A nanobody against a Fic/DOC family protein

A phenylalanine on one of the target's helices offered the binder a broad aromatic ring, flanked by an isoleucine and a valine and set near loops with accessible backbone. The target was a Fic/DOC family protein from Eubacteriales, possibly just one domain of it, and the binder was a nanobody. All structures and binding effects described here were computed, and none was observed in an experiment.

Target sequence: MYPWAGKVRSVDIAKSNMFCKVQFIETQADEIFGKLKNDCYLEGLPKEKFAKKAAYYFSEINALHPFREGNGRTQREFIRQLAYQSGYILHFSAISEQEMVQASIDSFVCNYKKMEALFIKIIKER

Starting nanobody: QVQLQESGGGLVQAGGSLRLSCAGSGRTDSIVAMAWFRQAPGKEREFVSSINLLDGSTVYRDSVKGRFTIARDNAANAVYLQMNSLKPEDTAVYYCAALDYKEYRSYWGQGTQVTVSS

Predicted structure:
Amino acid sequence: MYPWAGKVRSVDIAKSNMFCKVQFIETQADEIFGKLKNDCYLEGLPKEKFAKKAAYYFSEINALHPFREGNGRTQREFIRQLAYQSGYILHFSAISEQEMVQASIDSFVCNYKKMEALFIKIIKER
Amino acid sequence: QVQLQESGGGLVQAGGSLRLSCAGSGRTDSIVAMAWFRQAPGKEREFVSSINLLDGSTVYRDSVKGRFTIARDNAANAVYLQMNSLKPEDTAVYYCAALDYKEYRSYWGQGTQVTVSS
């Protein structure tokens, strides 16, 4: 199995698990996942650059396209798989609830600084 | 599950005012922020305004500062967007969104059309 083939399947599964209730959300989903594809699923990026881009995509997916089920586990699993395929581990358990709430509120309005800092803190080489 | 219902859109002349409302229903106890976004045909979604429900702070897109005001209704999980001095460039479908931290997801309404004529 080619490494990027698994990443494509993960994106397709994530999109299929999203149920947009308005056409606006469907259009934004296509745009965000299209951007991710154009970014080559973040392959080949140095650790810090990977962390910053992963924070952006994590935030955009959470803000625009809620999954039908779960407690955000699907979004974390998607990004974790993306990191794993690129040689990184994201230790989400090192982020306190309070830190994640504040970063998520900022990212909700397109201020990604706090989320980037958290991802830089928790990313490790595999 | 949270449902959001926008209202208050319509047709207005440039310089006029509209007030958009967004009412949330369902399990809203973990909503930590609410925001307005807008999208004109053929354009990308853009952020308009938000309110942090934990500390009351507000954020505005630069092009609407001084003209738009976001406020919450403390008695309900509702927010309002007062839009004054409207310009044709404000024409778009306006969407309400709510950030649910415990479910780690956002909820979106169906949108309300705002049309500003010259």

Residues are numbered sequentially along each chain, not by an antibody convention. Each variant was compared with the baseline, the best design up to that point.

The first swap was Ser106Trp in the binder's CDR3, where the serine hydrogen-bonded to the backbone of target Asn62 and Ala63. Its predicted effect on binding was strongly detrimental. No reliable arrangement of the complex emerged. Perhaps the large indole ring could not be accommodated in these surroundings.

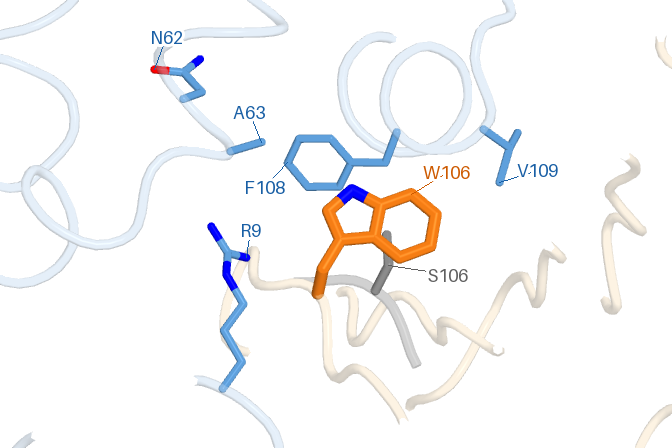
Ser106Trp near target Asn62, Ala63 and Phe108, with the old side chain gray, the new one orange and target residues blue. In every panel, a dashed line is a polar contact in that particular model; the text follows the consensus of the predictions, so the two can differ.

Tyr101Ser changed a CDR3 tyrosine that lay against target Glu97, Met100 and Val101 and hydrogen-bonded to the Glu97 backbone. Swapped into the baseline, it boosted predicted binding and was carried forward. The serine only grazed Val101, but binder Tyr104 moved onto target Val101 and Ser104, and binder Glu103 formed a salt bridge with target Arg76. Removing the ring may have let the loop settle differently.

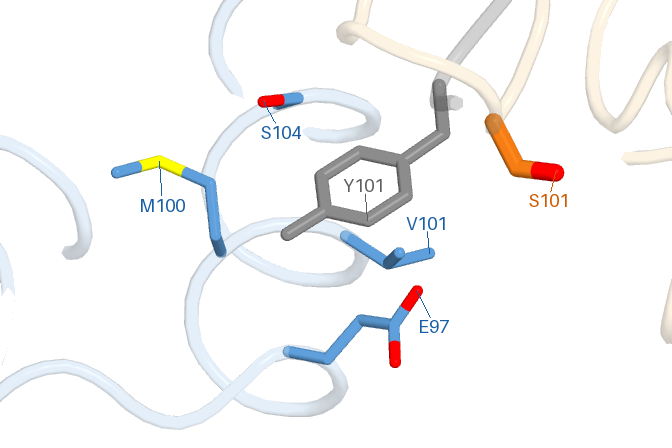
Tyr101Ser beside target Glu97, Met100 and Val101.

Leu99Pro replaced a CDR3 leucine nestled against target Ser104, Ile105 and Phe108. The change was predicted to hurt binding badly, and the binder could not be placed with any certainty. Proline shortens the hydrophobic reach and restricts the backbone, and either could have been responsible.

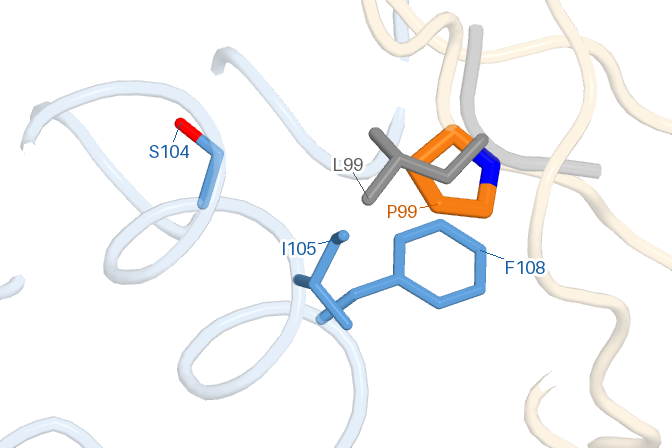
Leu99Pro beside target Ser104, Ile105 and Phe108.

Leu99Phe/Arg105Tyr altered the same leucine and a CDR3 arginine that rested against target His65. This variant was predicted to bind the target far worse. The phenylalanine kept Ser104 and Phe108 but lost Ile105, while the tyrosine added contact with target Arg68 and a hydrogen bond to the Gly70 backbone. A flat ring may fit the helix less well than leucine, though this variant alone could not apportion the blame.

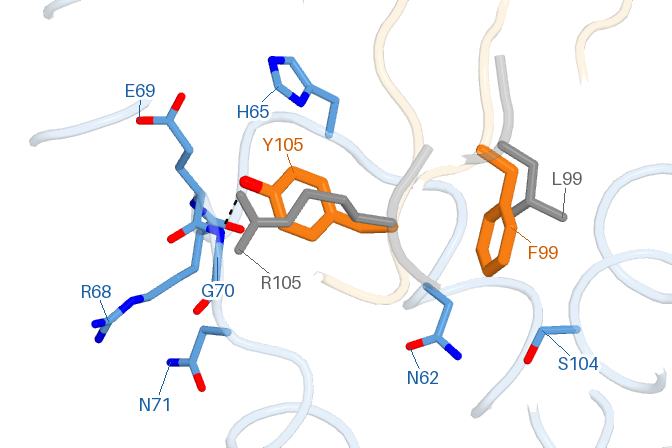
Leu99Phe/Arg105Tyr with target His65, Arg68, Gly70 and Ser104.

Ala97Ile enlarged an alanine at the base of CDR3 that touched target Phe108. The computed effect on binding was detrimental. Isoleucine reached the same ring and nothing new, and binder Tyr104 lost touch with target Ser104. The extra bulk probably crowded a spot that a methyl group already served.

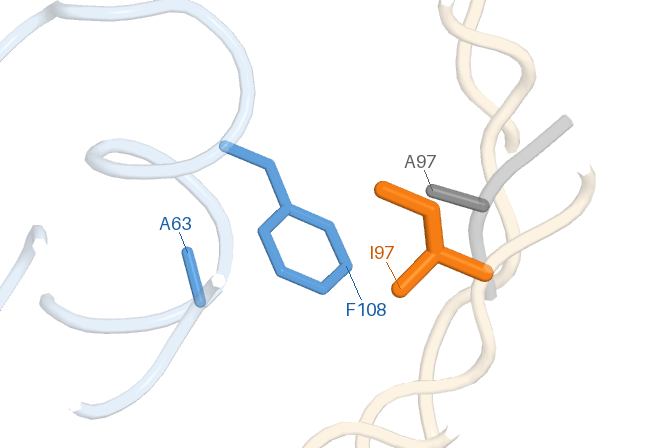
Ala97Ile near target Ala63 and Phe108.

Ala35Lys/Ser106Gly changed a CDR1 alanine against target Phe108 and the CDR3 serine, now resting on target Ala63. Introduced into the baseline, the pair impaired predicted binding. The lysine hydrogen-bonded to the backbone of Phe108 and the glycine to that of target Asn62, while binder Trp108 lost Ala63. A charge in greasy surroundings or a floppier loop could explain this, but neither swap was tested alone.

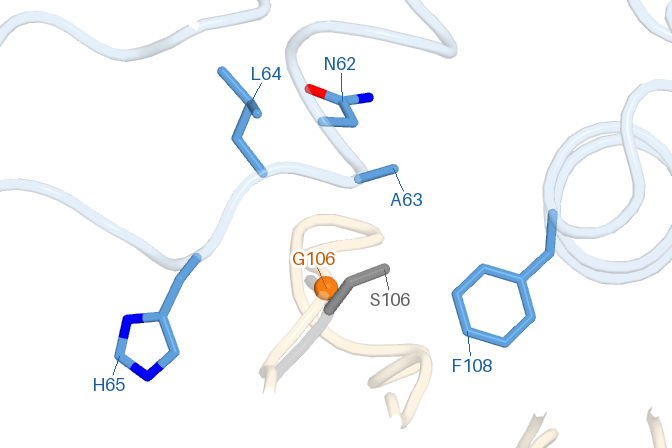
Ser106Gly, one swap of the pair, near target Asn62, Ala63 and His65.

Met34Phe replaced a CDR1 methionine that only brushed target Phe108. The change was about neutral for predicted binding and was not kept. The phenylalanine was equally remote, probably because this position faces the nanobody's own core.

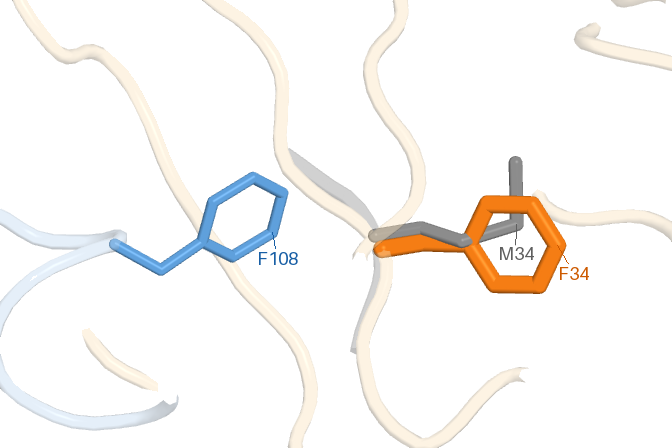
Met34Phe with target Phe108.

Arg105Tyr was then made alone, again replacing the arginine beside target His65. The variant was expected to bind worse. The tyrosine touched His65, Gly70 and Asn71 and hydrogen-bonded to the Gly70 backbone, while the salt bridge from binder Glu103 to target Arg76 disappeared. Flexible, charged arginine may suit this polar loop better. The loss was smaller than in the double variant, suggesting that Leu99Phe had added harm of its own.

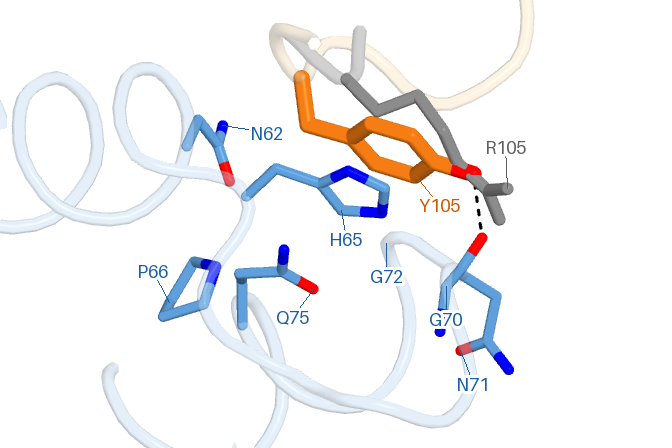
Arg105Tyr beside target His65, Gly70 and Asn71.

Glu103Asp shortened the CDR3 glutamate that touched target Gly72 and paired with Arg76. Its predicted effect on binding was favorable, and it joined Tyr101Ser in the baseline. The aspartate gave up the salt bridge and only skimmed target Gly70. Elsewhere, binder Ser106 gained contact with target Phe108 and a backbone hydrogen bond to His65, and binder Arg45 bonded to target Gln28. The benefit may have come from reseating the loop, and the salt bridge was evidently dispensable.

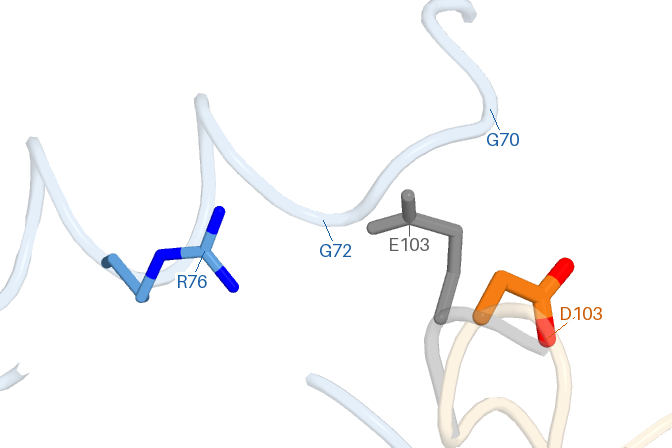
Glu103Asp near target Gly70, Gly72 and Arg76.

Ser50Ile replaced a CDR2 serine that hardly reached target Val109. Placed in the baseline, it severely impaired predicted binding. The isoleucine met target Phe108 and Val109, but the binder shifted, and its Ala33 and Ala35 both lost Phe108. The new side chain seems to have displaced close contacts without making up for them.

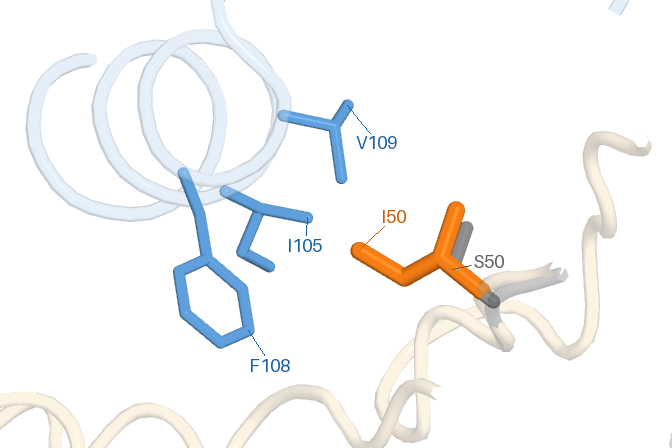
Ser50Ile beside target Ile105, Phe108 and Val109, with the old binder laid onto the new pose.

Tyr104Lys removed the CDR3 ring lying across target Met100 and Val101. The change hurt modelled binding greatly. Lysine kept Met100 and formed a salt bridge with target Glu97, but lost Val101. An exposed charge pair was probably a poor exchange for an aromatic cover over hydrophobic side chains.

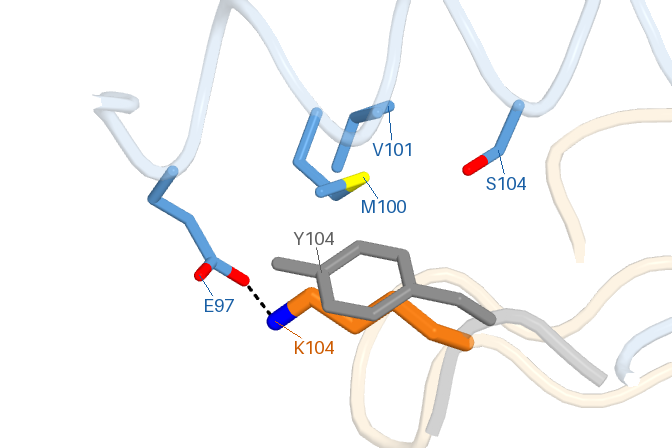
Tyr104Lys beside target Glu97, Met100 and Val101.

Ala33Leu enlarged a CDR1 alanine in contact with target Phe108. The variant was predicted to bind much worse. Leucine touched both Ile105 and Phe108, but binder Ser106 and Tyr107 lost their hold on target His65. Added bulk here may have levered CDR3 away from that loop.

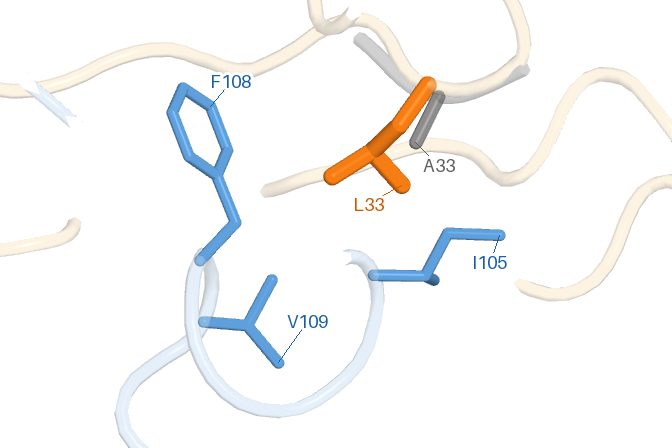
Ala33Leu beside target Ile105, Phe108 and Val109.

Ser50Ile/Ser106Trp combined two earlier swaps. In the binder, Ser50 lay at the fringe of target Val109, while Ser106 touched target Ala63 and Phe108 and made a backbone hydrogen bond to His65. The predicted effect on binding was favorable, and both swaps were kept. The binder shifted, and both new side chains met target Ile105 and Phe108. The tryptophan also touched Ala63 and bonded backbone to backbone with Asn62, while binder Phe37 joined the cluster around Phe108.

Each swap had fared very poorly alone, so the two may have supported a new orientation together. Only Ser50Ile had been tested on this same baseline, however, and the tryptophan may also have depended on the intervening CDR3 changes.

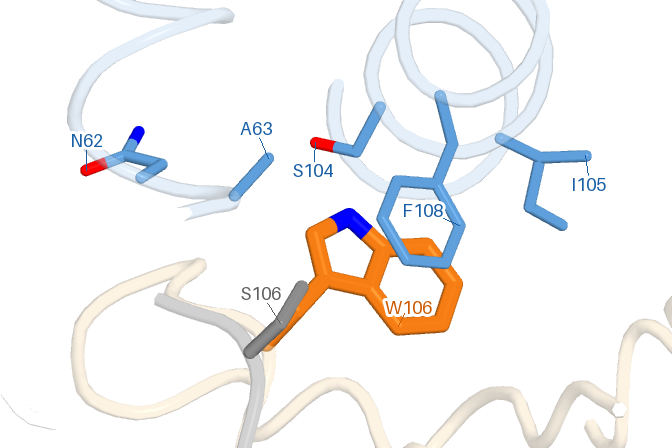
Ser106Trp, one swap of the pair, beside target Asn62, Ala63, Ile105 and Phe108, with the old binder laid onto the new pose.

Tyr104Arg replaced the binder tyrosine that now leaned on target Met100 and hydrogen-bonded through its backbone to Asn62. Swapped into the baseline, it sharply impaired predicted binding, leaving no trustworthy model of the complex. As with lysine, a charged chain probably could not stand in for the ring.

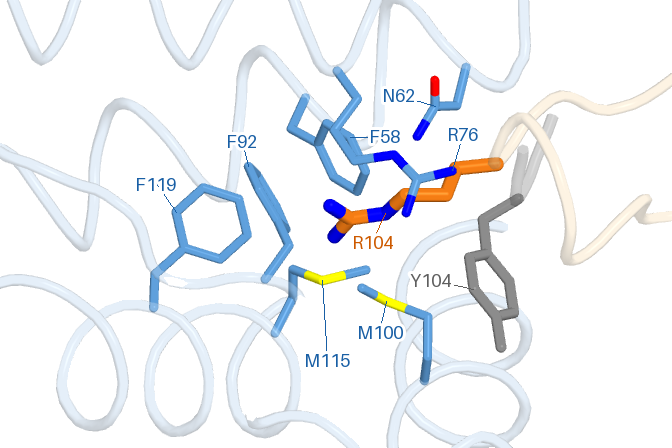
Tyr104Arg near target Phe58, Asn62 and Met100, with the variant laid onto the earlier design's pose.

Leu99Ile/Tyr104Asn changed that tyrosine along with the binder leucine, now against target Val101 and Ser104. The change was predicted to hurt binding severely, and again no dependable placement emerged. Isoleucine branches closer to the backbone and asparagine is small and polar, so either could have spoiled the fit against the helix.

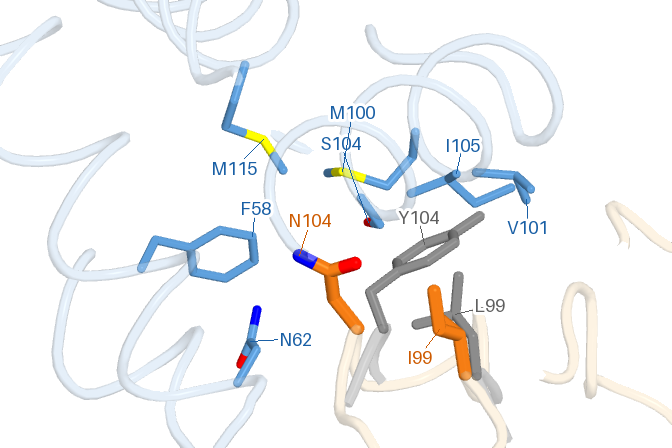
Leu99Ile/Tyr104Asn near target Asn62, Met100, Val101 and Ser104, with the variant laid onto the earlier design's pose.

The best design overall was Ser50Ile/Tyr101Ser/Glu103Asp/Ser106Trp. It was predicted to bind far better than the starting nanobody, and its interface was modelled with confidence.

Final nanobody: QVQLQESGGGLVQAGGSLRLSCAGSGRTDSIVAMAWFRQAPGKEREFVSIINLLDGSTVYRDSVKGRFTIARDNAANAVYLQMNSLKPEDTAVYYCAALDSKDYRWYWGQGTQVTVSS

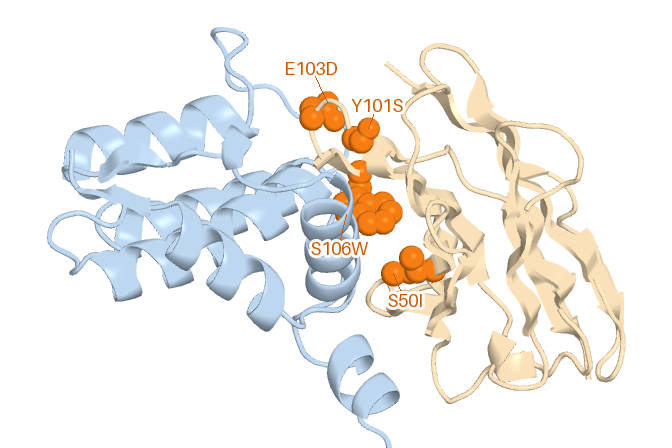
The final complex, with the target pale blue, the binder pale orange and the side chains that differ from the start as orange spheres.

The predictions favored a fitted hydrophobic enclosure around target Phe108 and Ile105. Binder Ile50 and Trp106, introduced together, touched both, supported by framework Phe37, Phe47 and Trp108 and by small alanines at 33, 35 and 97. Along target Met100, Val101 and Ser104, the preferred binder residues were leucine at 99 and tyrosine at 104, with a small serine at 101 hydrogen-bonding to target Glu97. On the polar side, the predictions favored aspartate at binder 103 and arginine at 105, the latter bonding to target Gln75 and the Phe67 backbone, along with hydrogen bonds to the backbone of target Asn62 and Ala63.

They disfavored enlarging the binder's alanines, replacing its Leu99, putting a positive charge in place of its Tyr104, and adding Ile50 without Trp106. An extra salt bridge or hydrogen bond was no guarantee of better predicted binding, and what seemed to count was how well the side chains fitted together around the target's helix.